The target is a DUF3499 family protein from Cryobacterium, possibly a single domain of it: MTFRPCSRVACLEPSVATLTFDYGESLAVLGPLSGRKEPHSFDLCSRHAERTRAPQGWQLMRHRLLADDPDSVR

The starting design is a 93-residue minibinder: SRRKRRILRKYRQVKLFLVESAIEDSESEKEFDAEFRKNERIARLGAEALLRKELSSPKERAEVLRRLDRFNARQYRIAKRKLRAKLARRRAQ

Here is the predicted structure of the unmutated complex.
Amino acid sequence: MTFRPCSRVACLEPSVATLTFDYGESLAVLGPLSGRKEPHSFDLCSRHAERTRAPQGWQLMRHRLLADDPDSVR
Amino acid sequence: SRRKRRILRKYRQVKLFLVESAIEDSESEKEFDAEFRKNERIARLGAEALLRKELSSPKERAEVLRRLDRFNARQYRIAKRKLRAKLARRRAQ
């Protein structure tokens, strides 16, 4: 039906991930695209998701975006 | 207070990161302005949620929000200067 485009302005690629800043824990959490668009999160295409870094003084938590290979995570 | 200073520091860290990313990716002032405005809305919502959780006083929450807004206005001016310099360099090439 409709793709959720990357949140970066001028990017027309479909989103594959959701980036959320957890201010309480100082975590930038990059995980699978959320089930619905959330107003305080960034949806990102593959390229922008790969380029994601954490703010200075924060940690980046990358959740696996593809989970169909059982040996790669464990 | 220590709690207010912590919240301000965390917001500033996220905002500086978002601004630098926007400068890096923008090819025009129009693109940057759109990106900056979107980033401000999203980051402010996250900060507001934390403020409601951490500070029970509406007066204290309003004080922090005013400081966030002043910080954003300053970052916009600094970022536009950096962006204009970047764009001028590209025109010279």

The site is mostly loop, with some strand and helix. The binder's first helix lies along the target's aromatic Phe21, Tyr23, Phe42 and Trp58 and reaches Arg8 and Arg51. Its second helix meets two target loops, Ser7 to Val9 and Pro39 to Ser41. All the structures and binding outcomes here are predicted by computation, and none is measured.

## Trial 1: Leu18Gln and Lys38Arg

For Leu18Gln with Lys38Arg, the predicted outcome is a large loss of affinity. In the first helix, Leu18 packs against the target's Phe21 and Phe42, which glutamine only grazes. In the second, arginine keeps the lysine's hydrogen bond to the target's Ser7 backbone. The polar amide beside two aromatic rings is the likelier culprit, though the edits are not separated. The starting design remains the current lead.

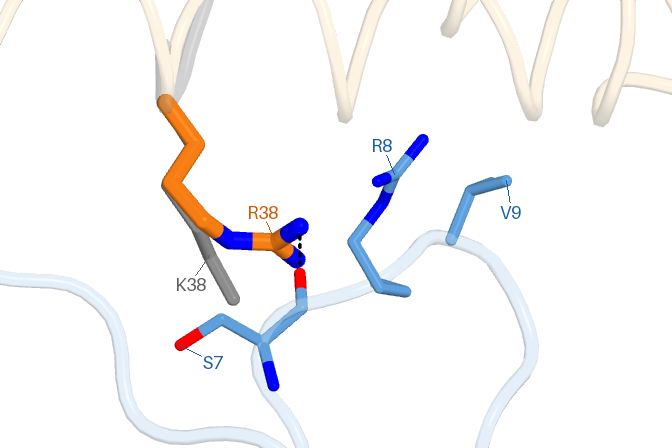
Lys38Arg beside the target's Ser7, Arg8 and Val9, with the old side chain gray, the new one orange and target residues blue. Only one of the repeated predictions is pictured each time, with dashes for its possible hydrogen bonds; only those that persist from model to model count as bonds in the text.

## Trial 2: Glu35Asp and Ala43Lys

Glu35Asp with Ala43Lys leaves the binder's modelled hold looser than the current lead's. From the second helix, Glu35 makes a salt bridge with the target's Arg8 and a hydrogen bond to its Val9 backbone. Aspartate makes neither, probably because it is a carbon shorter. Lys43 finds no stable partner, though it may share the blame.

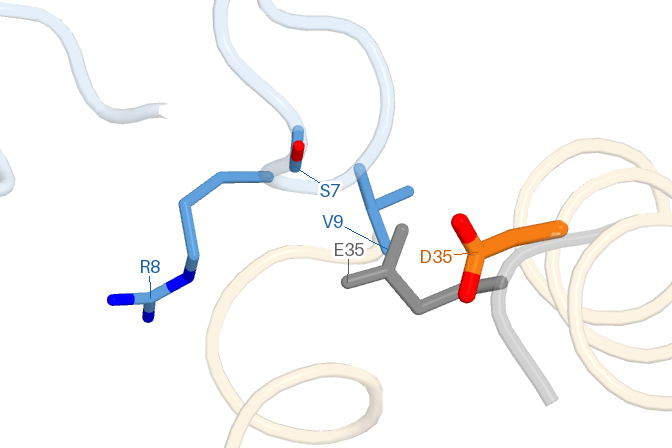
Glu35Asp with the target's Ser7, Arg8 and Val9.

## Trial 3: Leu18Ile

Leu18Ile is predicted to reduce affinity sharply. Isoleucine still packs on the target's Phe21 and Phe42, so the contacts do not explain the drop. Its branch close to the backbone may fit the rings, or the helix, less well.

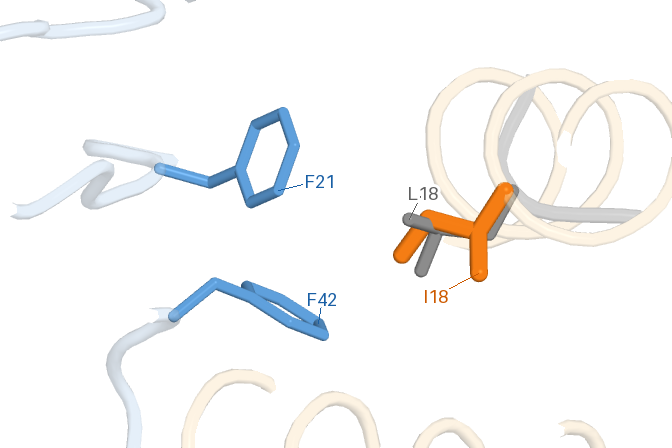
Leu18Ile with the target's Phe21 and Phe42.

## Trial 4: Val14Arg

For Val14Arg, the prediction is a large loss of affinity. Val14, in the first helix, nestles among the target's Phe21, Tyr23 and Trp58. The variant cannot be placed reliably, so its contacts are unknown, but a long, charged side chain plausibly overwhelms this aromatic pocket.

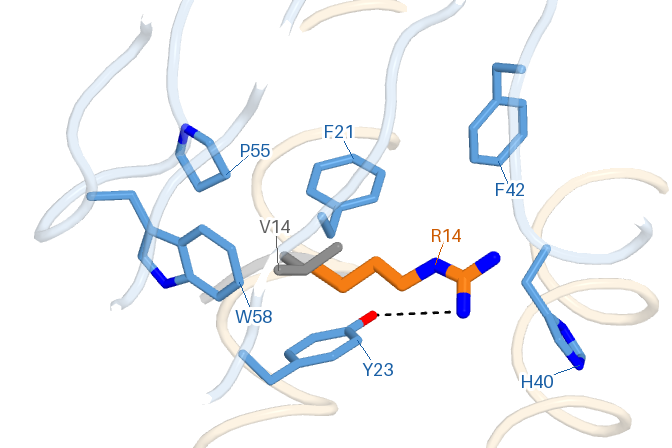
Val14Arg with target residues including Phe21, Tyr23 and Trp58.

## Trial 5: Glu35Arg

Glu35Arg makes the predicted grip much weaker. The salt bridge to the target's Arg8 and the hydrogen bond to its Val9 disappear, as do bonds from the binder's Ser21 and Lys38 to the same loop. Reversing the charge probably turns attraction to Arg8 into repulsion.

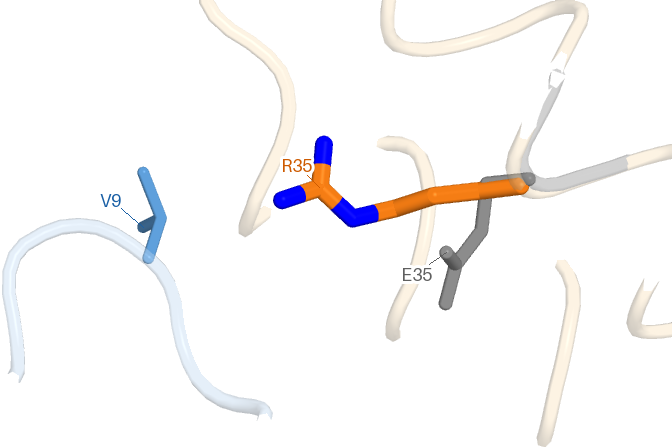
Glu35Arg near the target's Val9, with the old binder superposed on the new pose.

## Trial 6: Val14Ile

Val14Ile is expected to lower affinity relative to the current lead. Isoleucine keeps all of valine's partners and also reaches the target's Pro55. Elsewhere, though, the binder's Ser21 loses its backbone hydrogen bond to the target's Arg8, and Leu45 leaves the target's Pro39. The extra carbon may nudge the binder out of position.

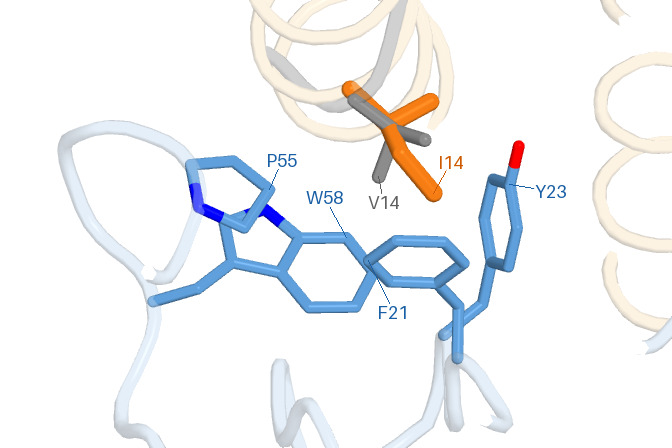
Val14Ile among the target's Phe21, Tyr23, Pro55 and Trp58.

## Trial 7: Val14Ala

For Val14Ala, the computed result is a steep fall in affinity. Alanine still touches the target's Tyr23 and Trp58 but no longer reaches Phe21. With larger and smaller residues both faring worse, the pocket appears closely matched to valine.

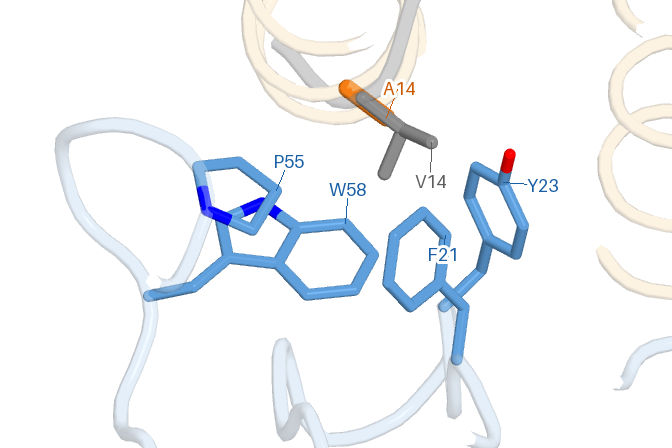
Val14Ala among the target's Phe21, Tyr23, Pro55 and Trp58.

## Trial 8: Ile42Asp

Ile42Asp leaves the modelled hold far looser. The binder's Ile42, in the second helix, rests on the target's His40, Ser41 and Phe42, whereas aspartate just brushes His40. A short carboxylate is presumably a poor cover for a surface that takes hydrocarbon.

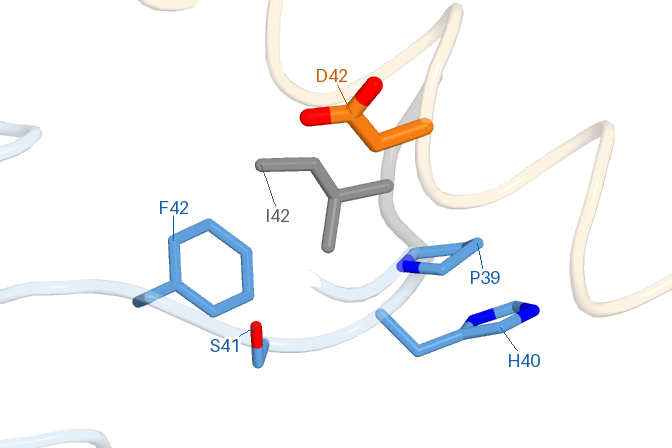
Ile42Asp beside the target's Pro39, His40, Ser41 and Phe42.

## Trial 9: Tyr11Gln

Tyr11Gln is predicted to leave affinity about where it is. The first-helix tyrosine hardly meets the target's Tyr23, and glutamine packs against it. Neither this nor a new salt bridge from the binder's Glu24 to the target's Arg53 brings a clear benefit, so the edit is not kept.

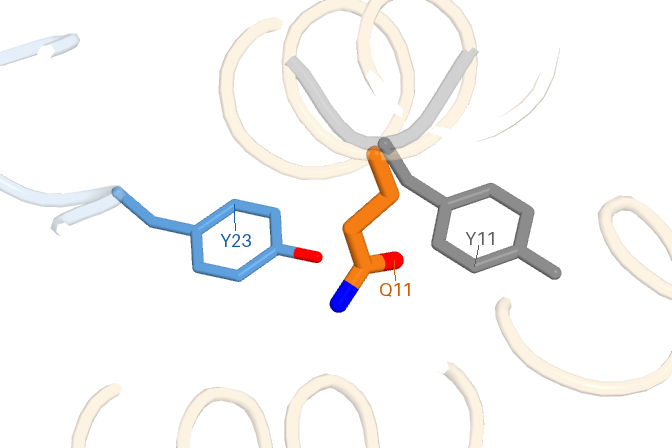
Tyr11Gln next to the target's Tyr23.

## Trial 10: Phe17Tyr

For Phe17Tyr, the predicted outcome is a gain of affinity. Phe17, in the first helix, lies against the target's Phe21, Arg53, Ala54 and Pro55. Tyrosine keeps all of these but Ala54 and adds a hydrogen bond to the Arg53 backbone. The hydroxyl probably accounts for the gain, securing an exposed loop backbone while the ring stays packed. This design becomes the current lead.

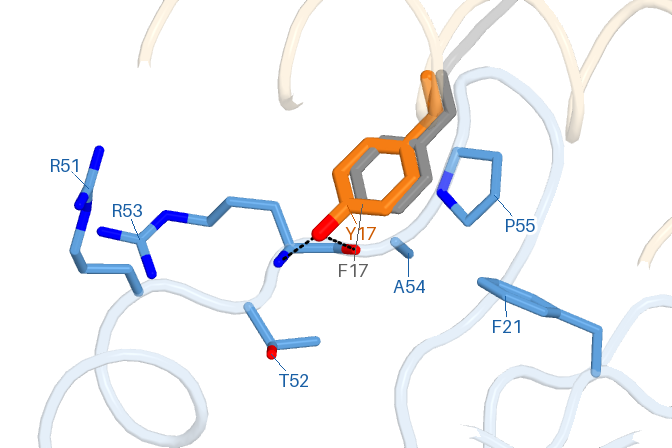
Phe17Tyr with the target's Phe21 and Arg51 through Pro55.

## Trial 11: Gly46Gln and Leu50Phe

Gly46Gln with Leu50Phe loosens the predicted hold compared with the current lead, now carrying Tyr17. Both edits add contacts from the second helix. Where glycine scarcely touched the target, glutamine packs on Tyr23 and His40 and bonds to the His40 backbone. Phenylalanine extends the leucine's contact with the target's Tyr23 to Gly24. These additions do not explain the loss, though crowding around Tyr23 is possible.

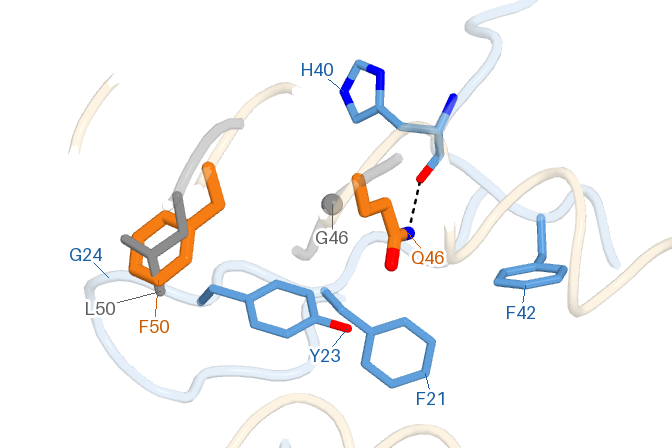
Gly46Gln and Leu50Phe with target residues including Tyr23, Gly24 and His40.

## Trial 12: Asn39Trp

Asn39Trp is predicted to cut affinity severely. The second-helix asparagine only skims the target's Phe42, while tryptophan presses on Arg8, Phe21 and Phe42. The binder's Leu18 loses its own contact with Phe42, suggesting that the bulky indole disrupts packing that already works.

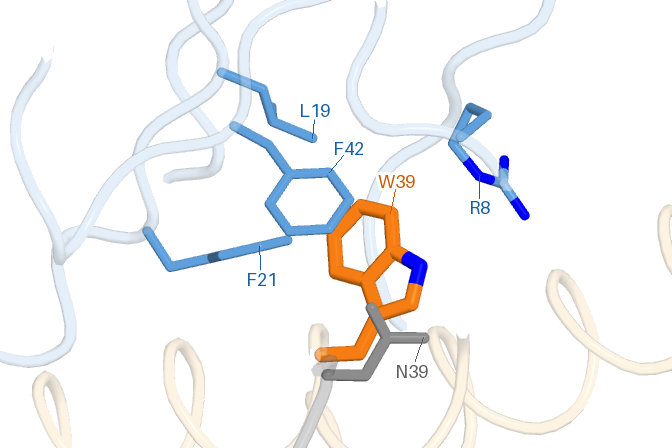
Asn39Trp among the target's Arg8, Leu19, Phe21 and Phe42.

## Trial 13: Ser21Tyr and Glu24Leu

For Ser21Tyr with Glu24Leu, the prediction is a loss of affinity. In the current lead's first helix, Ser21 hydrogen-bonds to the target's Arg8, and Glu24 pairs with its Arg51. Tyrosine merely packs on Arg8, leucine hardly reaches it, and the binder's Asp25 also loses its bridge to Arg51. These arginines seem to prefer polar partners, although neither edit is tested alone.

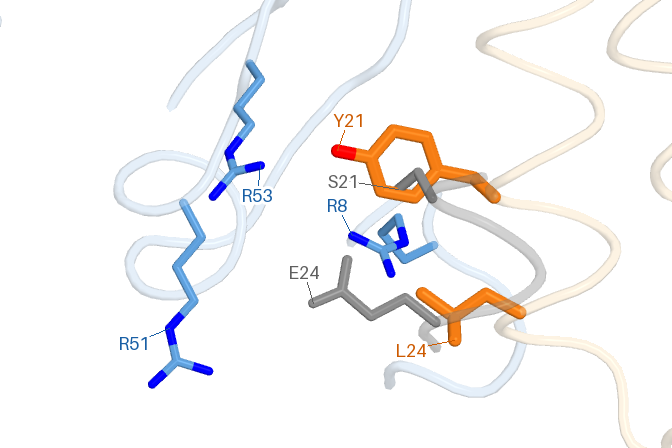
Ser21Tyr and Glu24Leu near the target's Arg8, Arg51 and Arg53.

## Trial 14: Glu35Leu and Ile42Asn

Glu35Leu with Ile42Asn leaves the computed grip much weaker. Leucine touches the target's Val9 but cannot make the glutamate's salt bridge or hydrogen bond. Asparagine gives up the isoleucine's packing on the target's His40 and Phe42. Either could be responsible, since each echoes an earlier loss at its position.

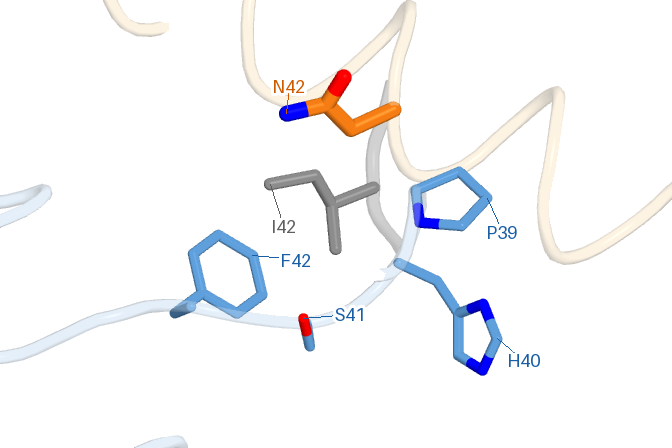
Ile42Asn beside the target's Pro39, His40, Ser41 and Phe42.

## Trial 15: Val14Arg and Leu50Phe

Val14Arg with Leu50Phe is expected to reduce affinity greatly. Arginine hydrogen-bonds to the target's Tyr23 but loses valine's contact with Trp58, and the binder's Tyr17 and Leu18 both come off the target's Phe21. Phe50 again covers the target's Tyr23 and Gly24. Arginine is the probable cause, given its showing alone in trial 4.

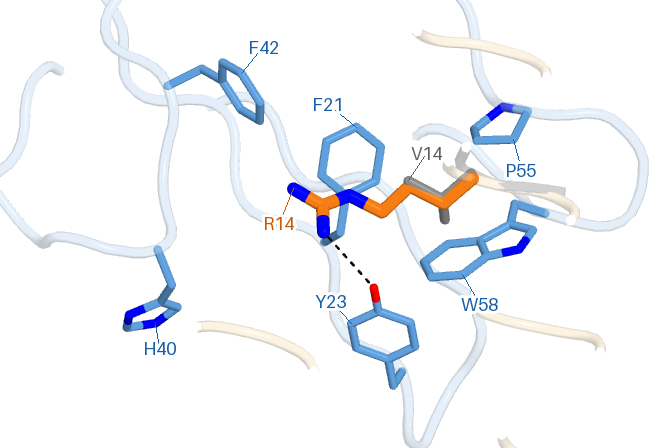
Val14Arg with target residues including Phe21, Tyr23 and Trp58.

## Trial 16: Ala49Arg and Leu50Phe

For Ala49Arg with Leu50Phe, the predicted outcome is higher affinity. Ala49, in the second helix, has no lasting target contact, whereas arginine is long enough to pack on the target's His40. Phe50 spans the target's Tyr23 and Gly24 as before. The pair probably extends the interface at its rim without disturbing the core, but neither edit can be credited alone. Both join Tyr17 in the current lead.

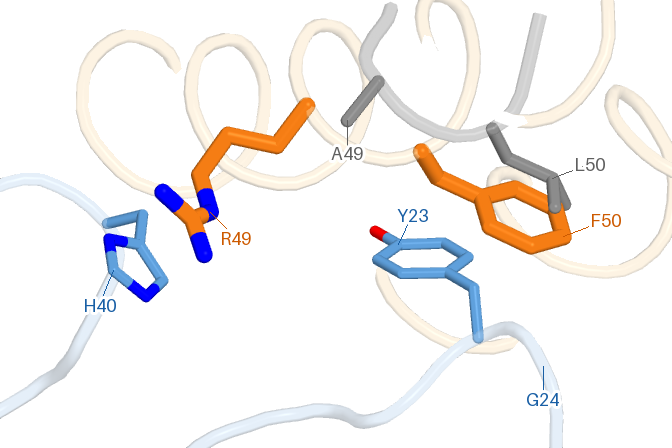
Ala49Arg and Leu50Phe with the target's Tyr23, Gly24 and His40.

## Trial 17: Lys30Glu and Ile42Val

Lys30Glu with Ile42Val leaves the modelled hold much as it was. Binder position 30 stays clear of the target with either charge. Valine keeps the isoleucine's contacts with the target's His40, Ser41 and Phe42, suggesting that a slightly smaller hydrophobic residue suffices. Neither edit is carried forward.

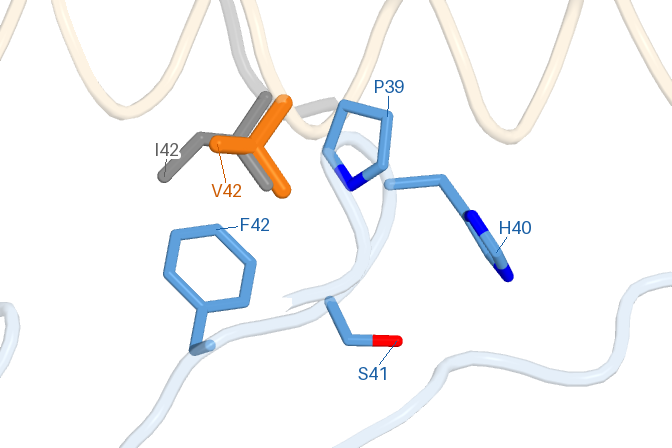
Ile42Val beside the target's Pro39, His40, Ser41 and Phe42.

## Trial 18: Glu40Tyr

Glu40Tyr is predicted to preserve affinity, roughly. Neither side chain at this second-helix position makes a steady contact with the target, which probably explains the indifference. The current lead stands.

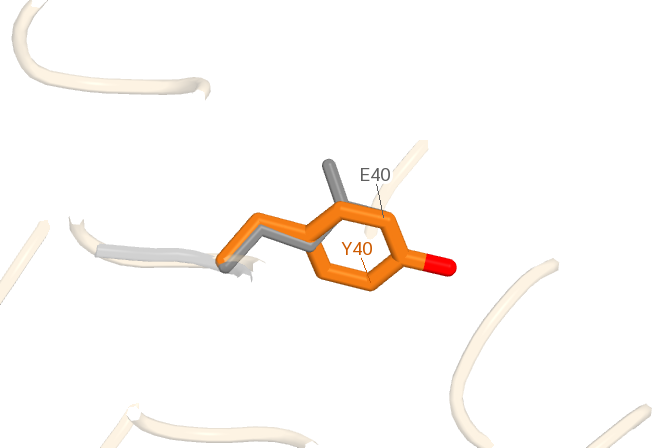
Glu40Tyr, with no target residue near enough to draw.

## The final design

The best design is the one from trial 16, carrying Phe17Tyr, Ala49Arg and Leu50Phe: SRRKRRILRKYRQVKLYLVESAIEDSESEKEFDAEFRKNERIARLGAERFLRKELSSPKERAEVLRRLDRFNARQYRIAKRKLRAKLARRRAQ

It is predicted to bind far better than the starting design, and its interface is modelled with confidence.

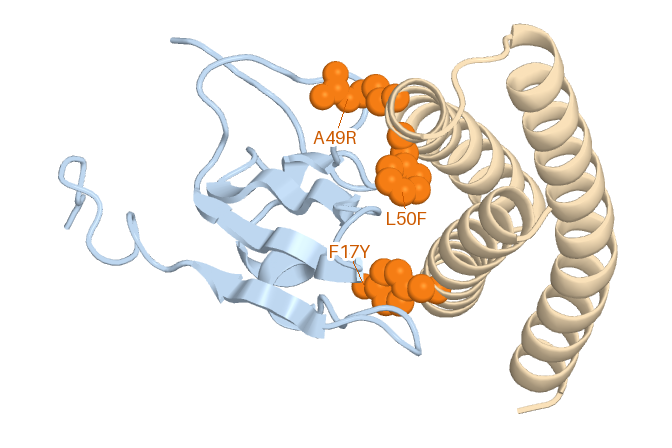
The final complex, with the target pale blue, the binder pale orange and the side chains changed from the start as orange spheres.

## What this target wants

The predictions favor a closely fitted hydrophobic core against the target's aromatic residues. That means valine at binder position 14, leucine at 18, and isoleucine or valine at 42. Position 17 does best with tyrosine, which both packs and bonds to the target's Arg53 backbone. The binder's Lys10 and Gln13 border this core with hydrogen bonds, though neither was varied.

Toward the target's arginines, the predictions favor acidic and small polar side chains: a full-length glutamate at binder position 35, with Ser21, Glu24 and Asp25 nearby. At the rim, the binder's Arg49 and Phe50 are favored as a pair, while positions 11, 30 and 40 tolerate the substitutions tried.

The changes to avoid are charged or polar residues in the core, a different size at binder position 14, isoleucine at 18, tryptophan at 39 and a positive charge facing the target's Arg8. Extra contacts alone are a poor guide, since several variants add them and still lose predicted affinity.